Antibody substitutions against a Roadblock/LAMTOR2 domain protein

The target is a bacterial Roadblock/LAMTOR2 domain-containing protein: MAKLDQLIREIQTELGADFLYMEVVGSDGLSIAGANLTSLDVAAVAARLTMVVKLAGKVADKLNLGEVEENLITVDKGYSLMHELGDGSYFVVLGLARDAALGVARMLMKDYSEQLWDAIPR

The starting antibody Fv, with its heavy (HC) and light (LC) chains each numbered sequentially: VH: QVQLVQSGAEMKKPGSSVKVSCKASGGTFSSYIIDWVRQAPGQGLEWMGGIYTVFGITKYAEKFQGRLTITADRATNTAYMELSSLRFEDTAIYYCARVRLSGRRGDRLEYWGQGTLVTVSS VL: DIVMTQSPLSLPVTPGEPASISCRSNQSEDDLFLSLYLNWYLQRPGQSPQVLIYFADYRAPGVPDRFSGSGSGTDFTLKISRVEAEDVGVYYCMQEFQIPHTFGPGTKVDIK

The predicted pose of the binder on its target:
């Protein structure tokens, strides 16, 4: 938990003003760690986006497309970037400002993915 | 290999409480959900609640809210349920089940205890 | 609460023949996602339940391939392609989409 919180703070710092929220979410929809600079209900965010991640995974499996690495939802108010961790039992939800540089966010998800996975208590 | 061993059968009077234990052997509780499910004689299965063992987060069916307490002791790899204000209709076999979170990449791992008969009679 | 129903409630079978069990939810809102939370269990006589199917159609580890699940929305099916004597017991569908998690009433499969 302390290590996971530290990694989240590092990502928040690297993204600066582009960072809106980040949650580490189990496949049951439970957020286990995060930071939220918005008025959004993080429990509702986690629960609803878990449905998206699970459905995308099942579609990829049924269509034999390989492993899902990322889901992205782009809306007027920003981005929700979802990145699977480890065996897919956990994933990251990263909320970003509409003018964010997605390339930076994607790089951070790739760079931190293994550390985030290792920091989840198991 | 994980085994869940529950405490022995109990005979209880109406109005009393019962505490049932569920000990994991051959593994740890970390990163698992322990659910409690009961089965009245000749009846189907009824989910009561569960605990996310690492985080101590509990969920309860509203029907049992106020009477049911689920806890976990990580030092002994044991989960507990305590049901108070017992009634005749609480006579049932009480099961614990351990569910590991799984994504699309990982199979669902689910283990059940042997069940604990609780009989409520005058 | 989400109510799960099953059909039939009693299913006499002859070994070697197929069997099919229906499960239906009264939940219509958000039913697109219910299959992601739909499980099937078998409880053999005198034993604890064991999971057979999760995500509506994925077999749990160690479950023989004669068991298959299907369905979407509010309607789900468990099929046994060729029933064996060891398949006797009560089959339950179960949803973990909403709290409280709920089971169907069970389908008793027995040799006729």
């Amino acid at each position: 938990m302390a290590k996971l919180d530290q990694l989240i703070r590092e990502i928040q710092t690297e993204l600066g003003a582009d960072f809106l929220y980040m949650e580490v979410v189990g496949s049951d929809g439970l957020s286990i760690a995060g930071a939220n600079l918005t008025s959004l209900d993080v429990a509702a965010v986690a629960a609803r986006l878990t449905m998206v991640v699970k459905l995308a995974g099942k579609v990829a499996d049924k269509l034999n497309l390989g492993e899902v690495e990322e889901n992205l939802i782009t809306v007027d108010k920003g981005y929700s970037l979802m990145h699977e961790l480890g065996d897919g039992s956990y994933f990251v939800v990263l909320g970003l400002a509409r003018d964010a540089a997605l390339g930076v966010a994607r790089m951070l998800m790739k760079d931190y993915s293994e550390q985030l996975w290792d920091a989840i208590p198991r | 290999q994980v085994q869940l061993v529950q405490s022995g059968a109990e005979m209880k009077k109406p109005g009393s409480s019962v505490k049932v234990s569920c000990k994991a052997s051959g593994g740890t509780f970390s990163s698992y959900i322990i659910d409690w499910v009961r089965q009245a004689p000749g009846q189907g299965l009824e989910w009561m609640g569960g605990i996310y063992t690492v985080f101590g987060i509990t969920k309860y069916a509203e029907k049992f809210q106020g009477r049911l307490t689920i806890t976990a002791d990580r030092a002994t790899n044991t989960a507990y349920m305590e049901l108070s204000s017992l009634r005749f209709e609480d006579t049932a076999i009480y099961y614990c089940a351990r569910v590991r979170l799984s994504g699309r990449r990982g199979d669902r791992l689910e283990y059940w205890g042997q069940g604990t008969l609780v009989t409520v009679s005058s | 609460d989400i109510v799960m129903t099953q059909s039939p409630l009693s299913l006499p079978v002859t070994p070697g023949e197929p069997a099919s069990i229906s499960c239906r939810s009264n939940q219509s809102e958000d039913d697109l996602f219910l299959s992601l939370y739909l499980n099937w269990y078998l409880q053999r006589p005198g034993q604890s339940p064991q999971v057979l199917i999760y995500f509506a159609d994925y077999r749990a580890p160690g479950v023989p391939d004669r068991f298959s699940g299907s369905g979407s929305g509010t309607d789900f099916t468990l099929k046994i392609s060729r029933v064996e004597a060891e398949d006797v017991g009560v089959y339950y569908c179960m949803q973990e989409f909403q709290i409280p998690h709920t089971f169907g009433p069970g389908t008793k499969v027995d040799i006729k």

Every structure and every effect on binding here is a computer prediction, not a measurement.

1. Does HC R104L improve predicted binding, or is it a liability? Neither; it's neutral, and the starting design stays. This CDR-H3 arginine forms a salt bridge with target E67, whereas leucine rests against target V53, K54 and E84. The new packing seems to make up for the lost charge pair.

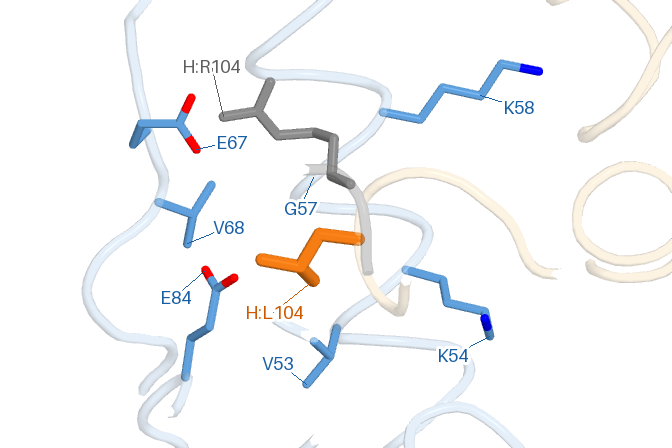
HC R104L near target V53, K54, E67 and E84, with the old side chain gray, the new one orange and target residues blue. Dashes in these pictures mark polar contacts in a single prediction; the description keeps to bonds found in a majority of the models.

2. Is HC F55L + LC D30R expected to make a better or a worse binder? A worse one, so it is dropped. HC F55 in CDR-H2 lies against target M1, I32 and P121, and LC D30 in CDR-L1 pairs with target R48. The variant cannot be placed reliably, but leucine offers less surface and arginine might repel target R48.

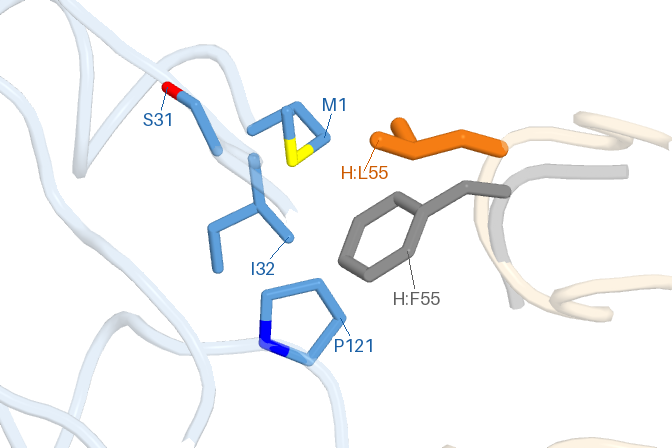
HC F55L beside target M1, I32 and P121.

3. How does HC R105F + LC D57F stack up against the best design so far on modelled binding? Far behind it. HC R105 in CDR-H3 only grazes target E67, while LC D57 in CDR-L2 forms salt bridges with target K58 and K62. Removing that acid is the likelier cause, although the variant's position is too uncertain to confirm it.

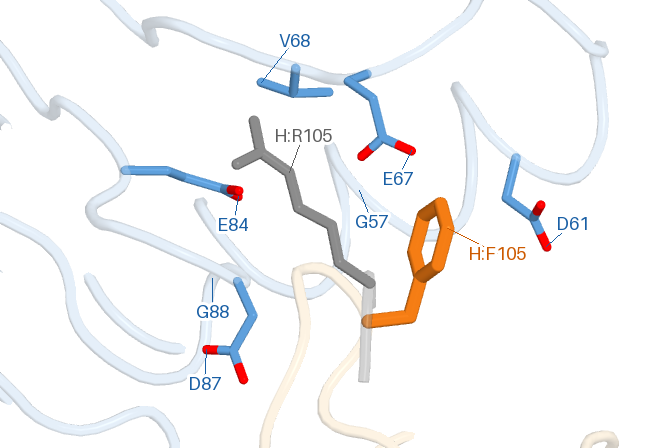
HC R105F, laid onto the earlier design's pose, near target D61, E67 and E84.

4. Should I prioritize HC Y52S + LC F33P when choosing which binders to make? No; predicted binding falls sharply. HC Y52 in CDR-H2 touches target L30 and hydrogen-bonds to target Y90, and LC F33 in CDR-L1 covers target M51. No dependable binding geometry emerges, but both substitutions remove an aromatic ring, and proline may also distort its loop.

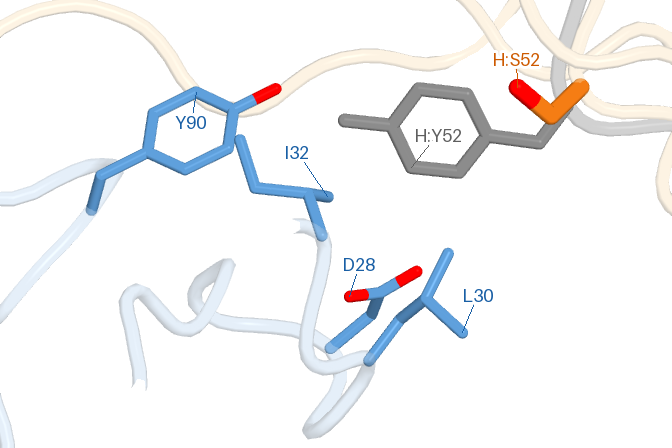
HC Y52S, laid onto the earlier design's pose, with target D28, L30 and Y90.

5. Does HC Y52R + HC R108Y help or hurt in the prediction? It helps, and both substitutions are carried forward. HC R52 keeps the contact with target L30 and the hydrogen bond to Y90, adding packing on Y90 and a salt bridge with D28. Elsewhere, the HC G103 backbone gains hydrogen bonds to target S27 and K54, and HC R104 pairs with target E84. HC position 108 makes no lasting contact either way, so the new arginine is the plausible contributor, though it is not tested alone.

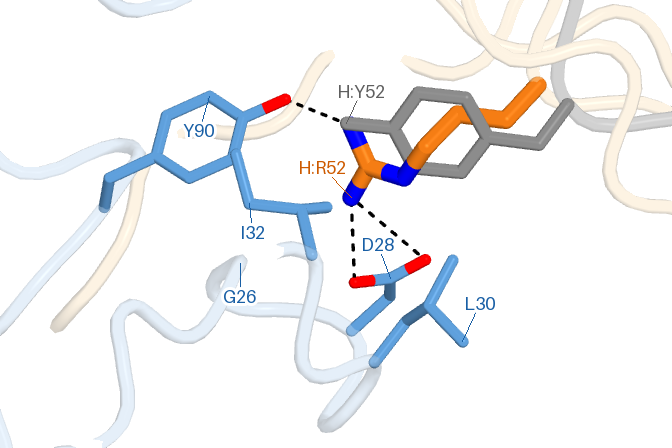
HC Y52R among target D28, L30 and Y90.

6. Would HC D107N make this a better or a worse binder? Neither; it is predicted to stay comparable and is not kept. The CDR-H3 aspartate hydrogen-bonds to target S27 and forms a salt bridge with target K54. Asparagine hydrogen-bonds to both, including the S27 backbone, suggesting that a neutral polar group can serve here.

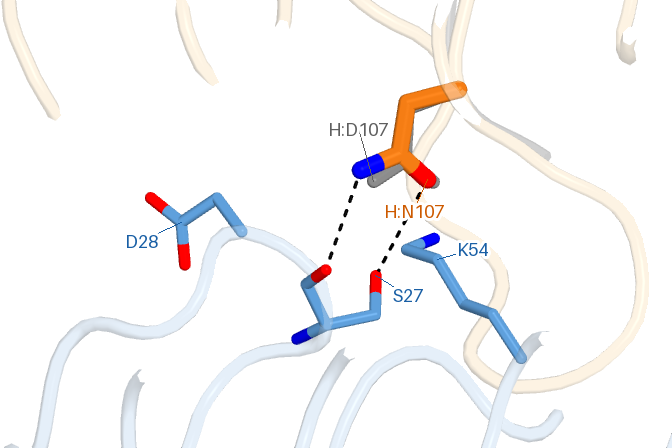
HC D107N beside target S27, D28 and K54.

7. Where does LC D30N + LC F55W stand against the best design so far on computed binding? Roughly level, so neither is adopted. LC N30 gives up the salt bridge with target R48. In CDR-L2, tryptophan keeps the packing and backbone hydrogen bond with target K58 but leaves target K54. The R48 pairing may be dispensable, or offset by gains such as a hydrogen bond from framework HC R74 to the backbone of target R122.

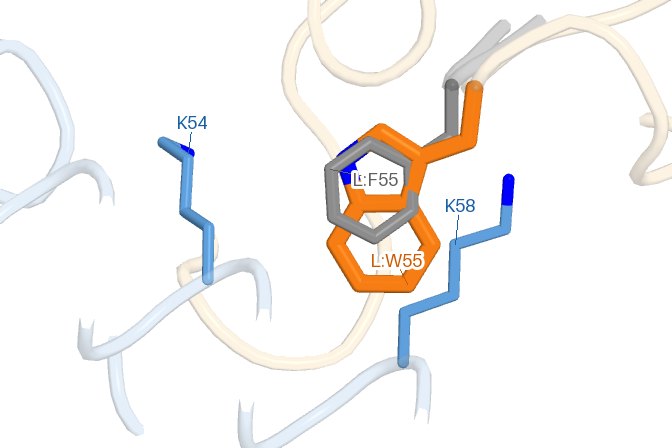
LC F55W next to target K54 and K58.

8. Does HC I33F + LC F33Y deserve priority? No; expected binding falls. HC I33 in CDR-H1 sits against target D28, whereas phenylalanine only brushes target D28 and Y90. LC Y33 preserves the contact with target M51. HC R52 loses its hydrogen bond to target Y90, and HC R105 its salt bridge with target E67, so the bulkier HC residue may unsettle its neighbours.

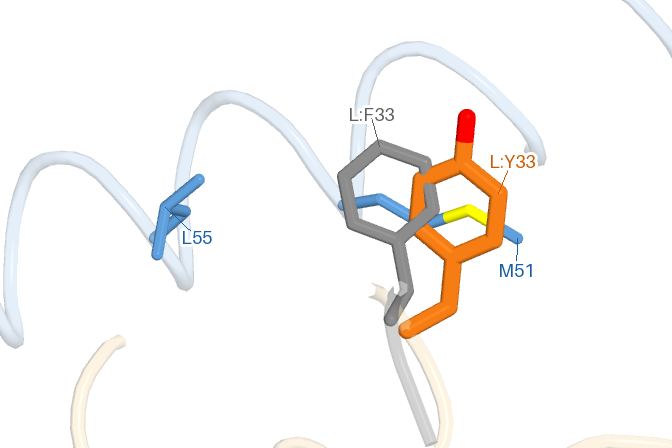
LC F33Y with target M51 and L55.

9. Is HC R52F + HC G106D a predicted improvement or a liability? A large liability. Phenylalanine still meets target L30 but loses the salt bridge with target D28 and the contacts with Y90. In CDR-H3, HC G106 skims target K54, while aspartate finds no stable partner, and the HC G103 backbone releases target S27 and K54. Losing arginine's polar contacts and losing glycine's flexibility could both contribute.

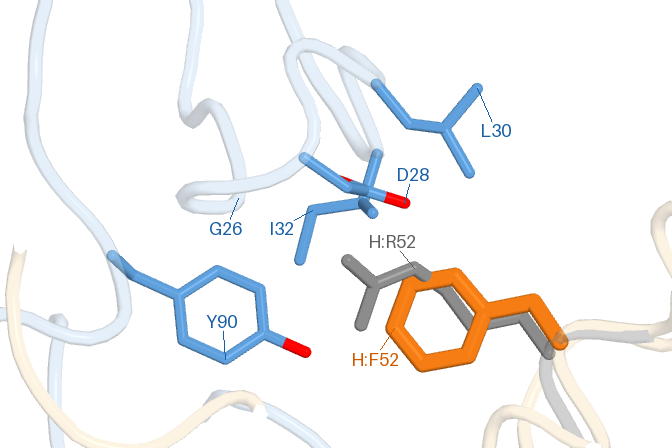
HC R52F among target D28, L30 and Y90.

10. Does LC F33I + LC L36Y give a stronger or a weaker modelled binder? A weaker one. LC I33 loses the contact with target M51. Also in CDR-L1, LC L36 touches target M51, K54 and L55, while tyrosine shifts to L55 and K58. Both positions thus let go of the methionine, and poorer coverage of this hydrophobic spot probably matters.

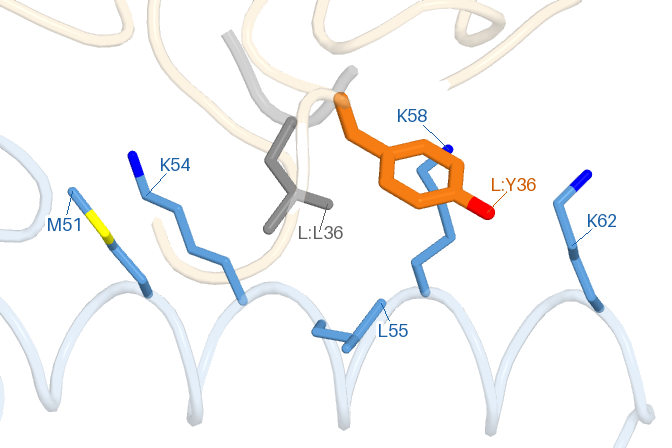
LC L36Y near target M51, K54, L55 and K58.

11. How does HC F29S + LC A56G compare with the best design so far? It comes out ahead on predicted binding, and both substitutions are kept. HC position 29 in CDR-H1 has no persistent target contact before or after, and LC position 56 in CDR-L2 stays at the fringe of target K58. LC L36 gains packing against that lysine, but the contacts do not really explain the improvement.

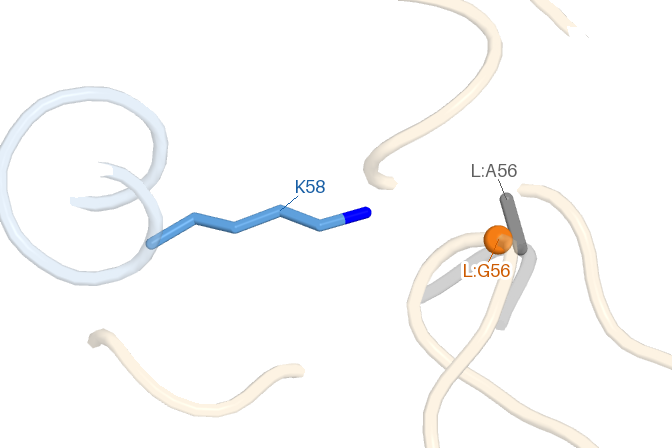
LC A56G beside target K58.

12. Should I prioritize HC D107N on this updated design? There is no particular reason to; computed binding is about the same. Asparagine trades the salt bridge with target K54 for an added hydrogen bond to the backbone of target S27. As in step 6, the charge seems optional while S27 stays engaged. The aspartate remains.

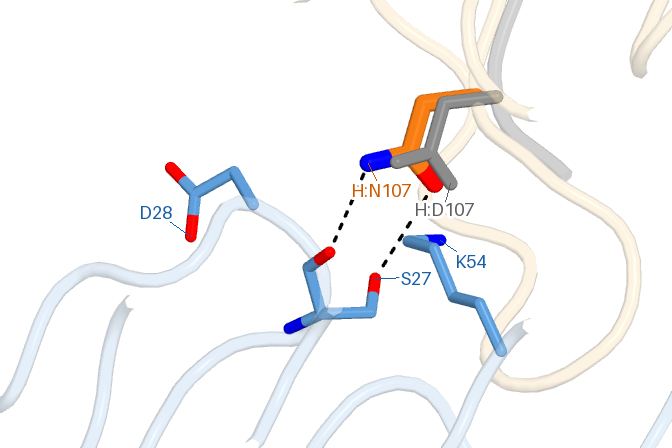
HC D107N with target S27, D28 and K54.

13. Does HC S31K + LC D57S improve expected binding, or is it a liability? It's a liability. HC S31 in CDR-H1 rests against target R122; lysine reaches target S89 and I120 but puts a positive charge near that arginine. LC S57 loses the salt bridges with target K58 and K62. Either change could hurt, and the result echoes step 3, which also removes this acid.

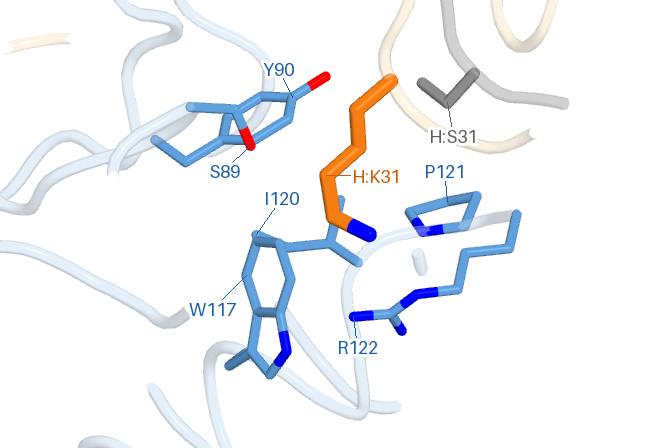
HC S31K near target S89, I120 and R122.

14. Is the binder predicted to be better or worse with HC F55E + LC F33Y? Neither; it stays comparable, and the pair is left out. Glutamate keeps the contact with target I32 but loses P121, while tyrosine still covers target M51. This tolerance casts suspicion on LC D30R in step 2 and HC I33F in step 8, although the surrounding designs differ.

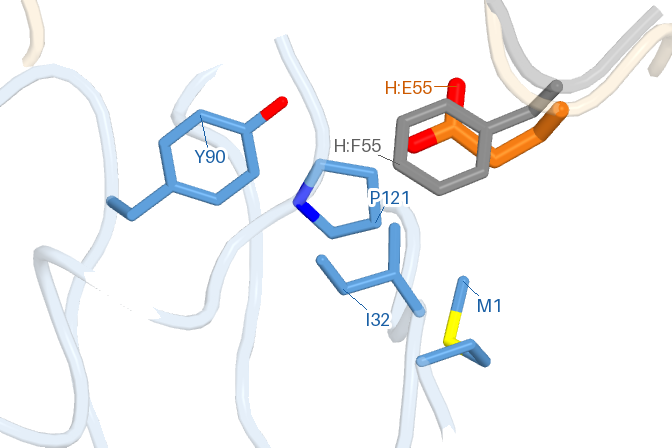
HC F55E beside target M1, I32 and P121.

15. How does HC R104K + LC F55H stack up on modelled binding? Behind the best design so far. Lysine retains the salt bridges with target E67 and E84 and adds packing against V53 and V68. Histidine keeps the contact with target K54 and the backbone hydrogen bond to K58, but no longer lies against K58. That loss may be the cost, since tryptophan preserves this packing in step 7, but the lysine substitution cannot be ruled out.

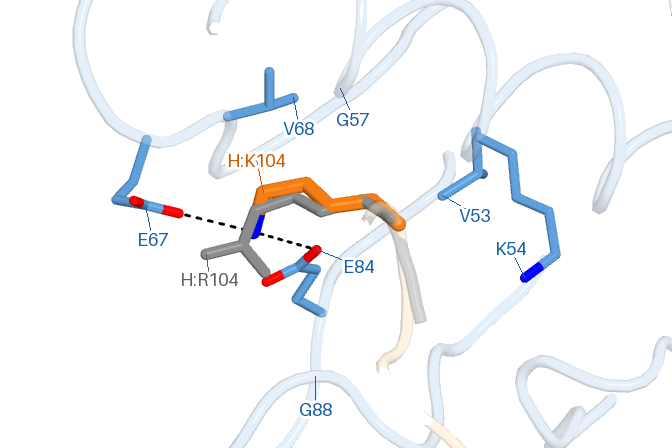
HC R104K among target V53, E67, V68 and E84.

16. Should HC G103L be a priority for making? Yes; predicted binding rises, and it is carried forward. Glycine offers only backbone hydrogen bonds to target S27 and K54. Leucine nestles among target S27, V53, K54, E84, G88, Y90 and F91, and its backbone hydrogen-bonds to that of G88, while the HC S102 backbone takes over the bond to target S27. This lone substitution appears to fill a partly hydrophobic pocket, outweighing losses such as the salt bridge from HC R105 to target E67.

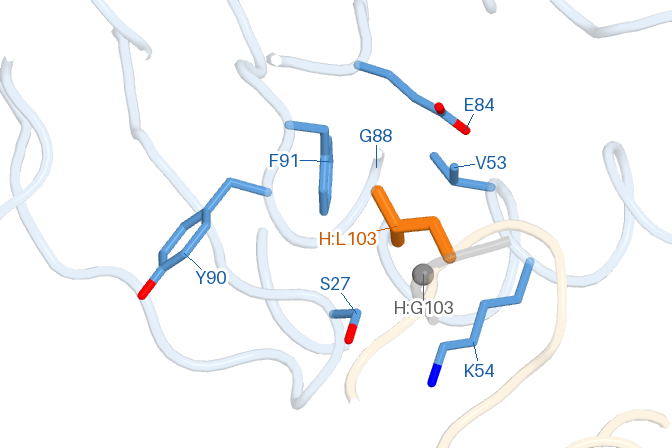
HC G103L with target S27, V53, K54, G88, Y90 and F91.

17. Does HC S31D + HC D107N help or hinder computed binding? Neither; it's neutral and is not adopted. Where HC S31 makes only glancing contact, aspartate hydrogen-bonds to target Y90 and leans on Y90 and R122. HC N107 again holds target S27 without a salt bridge to K54, and HC R74 loses its bond to the target R122 backbone. Gains and losses may cancel.

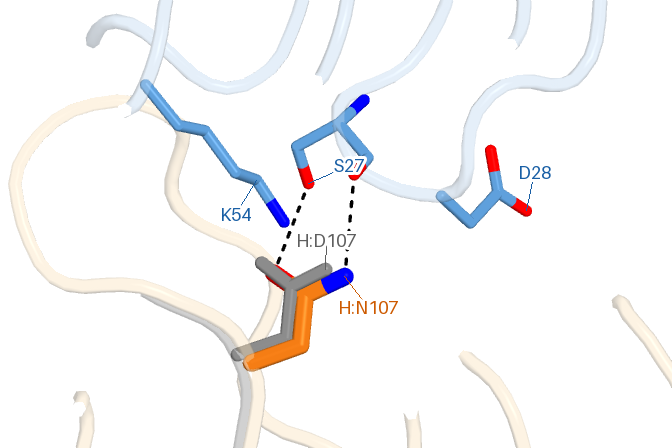
HC D107N near target S27, D28 and K54.

The overall best design comes from step 16 and carries HC F29S + HC Y52R + HC G103L + HC R108Y + LC A56G. It is predicted to bind far better than the start, with a confidently modelled interface.

Its sequence is: VH: QVQLVQSGAEMKKPGSSVKVSCKASGGTSSSYIIDWVRQAPGQGLEWMGGIRTVFGITKYAEKFQGRLTITADRATNTAYMELSSLRFEDTAIYYCARVRLSLRRGDYLEYWGQGTLVTVSS VL: DIVMTQSPLSLPVTPGEPASISCRSNQSEDDLFLSLYLNWYLQRPGQSPQVLIYFGDYRAPGVPDRFSGSGSGTDFTLKISRVEAEDVGVYYCMQEFQIPHTFGPGTKVDIK

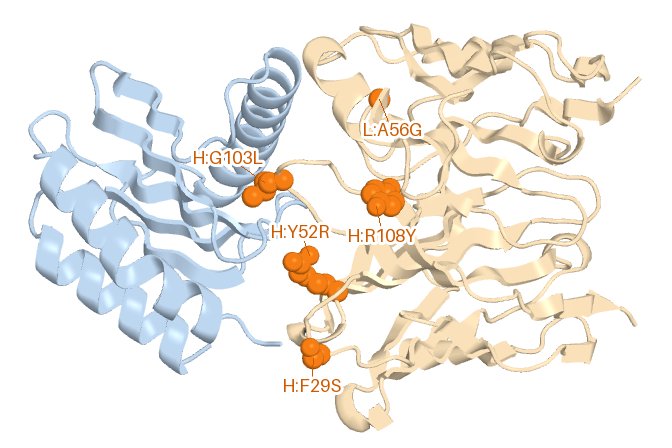
The final complex, with the target pale blue, the binder pale orange and side chains that differ from the start as orange spheres.

What does this target want from a binder? On the heavy chain, the predictions favor leucine at HC 103 to fill the space by target V53, Y90 and F91, the only gain traced to a single substitution. They also favor designs with arginine at HC 52, reaching both target D28 and Y90. HC R104 pairs with target E67 and E84, though leucine is tolerated there in the starting design, and HC 107 can engage target S27 with either an acid or an amide.

On the light chain, the predictions favor hydrophobic LC F33 and L36 over the helical surface around target M51 and L55, a large aromatic ring at LC 55 against target K58, and an acid at LC 57 for target K58 and K62. With the caution that the evidence comes from paired substitutions, they disfavor removing that acid, putting serine or phenylalanine at HC 52, enlarging HC I33 to phenylalanine, uncovering target M51, and placing positive charges beside target R48 or R122.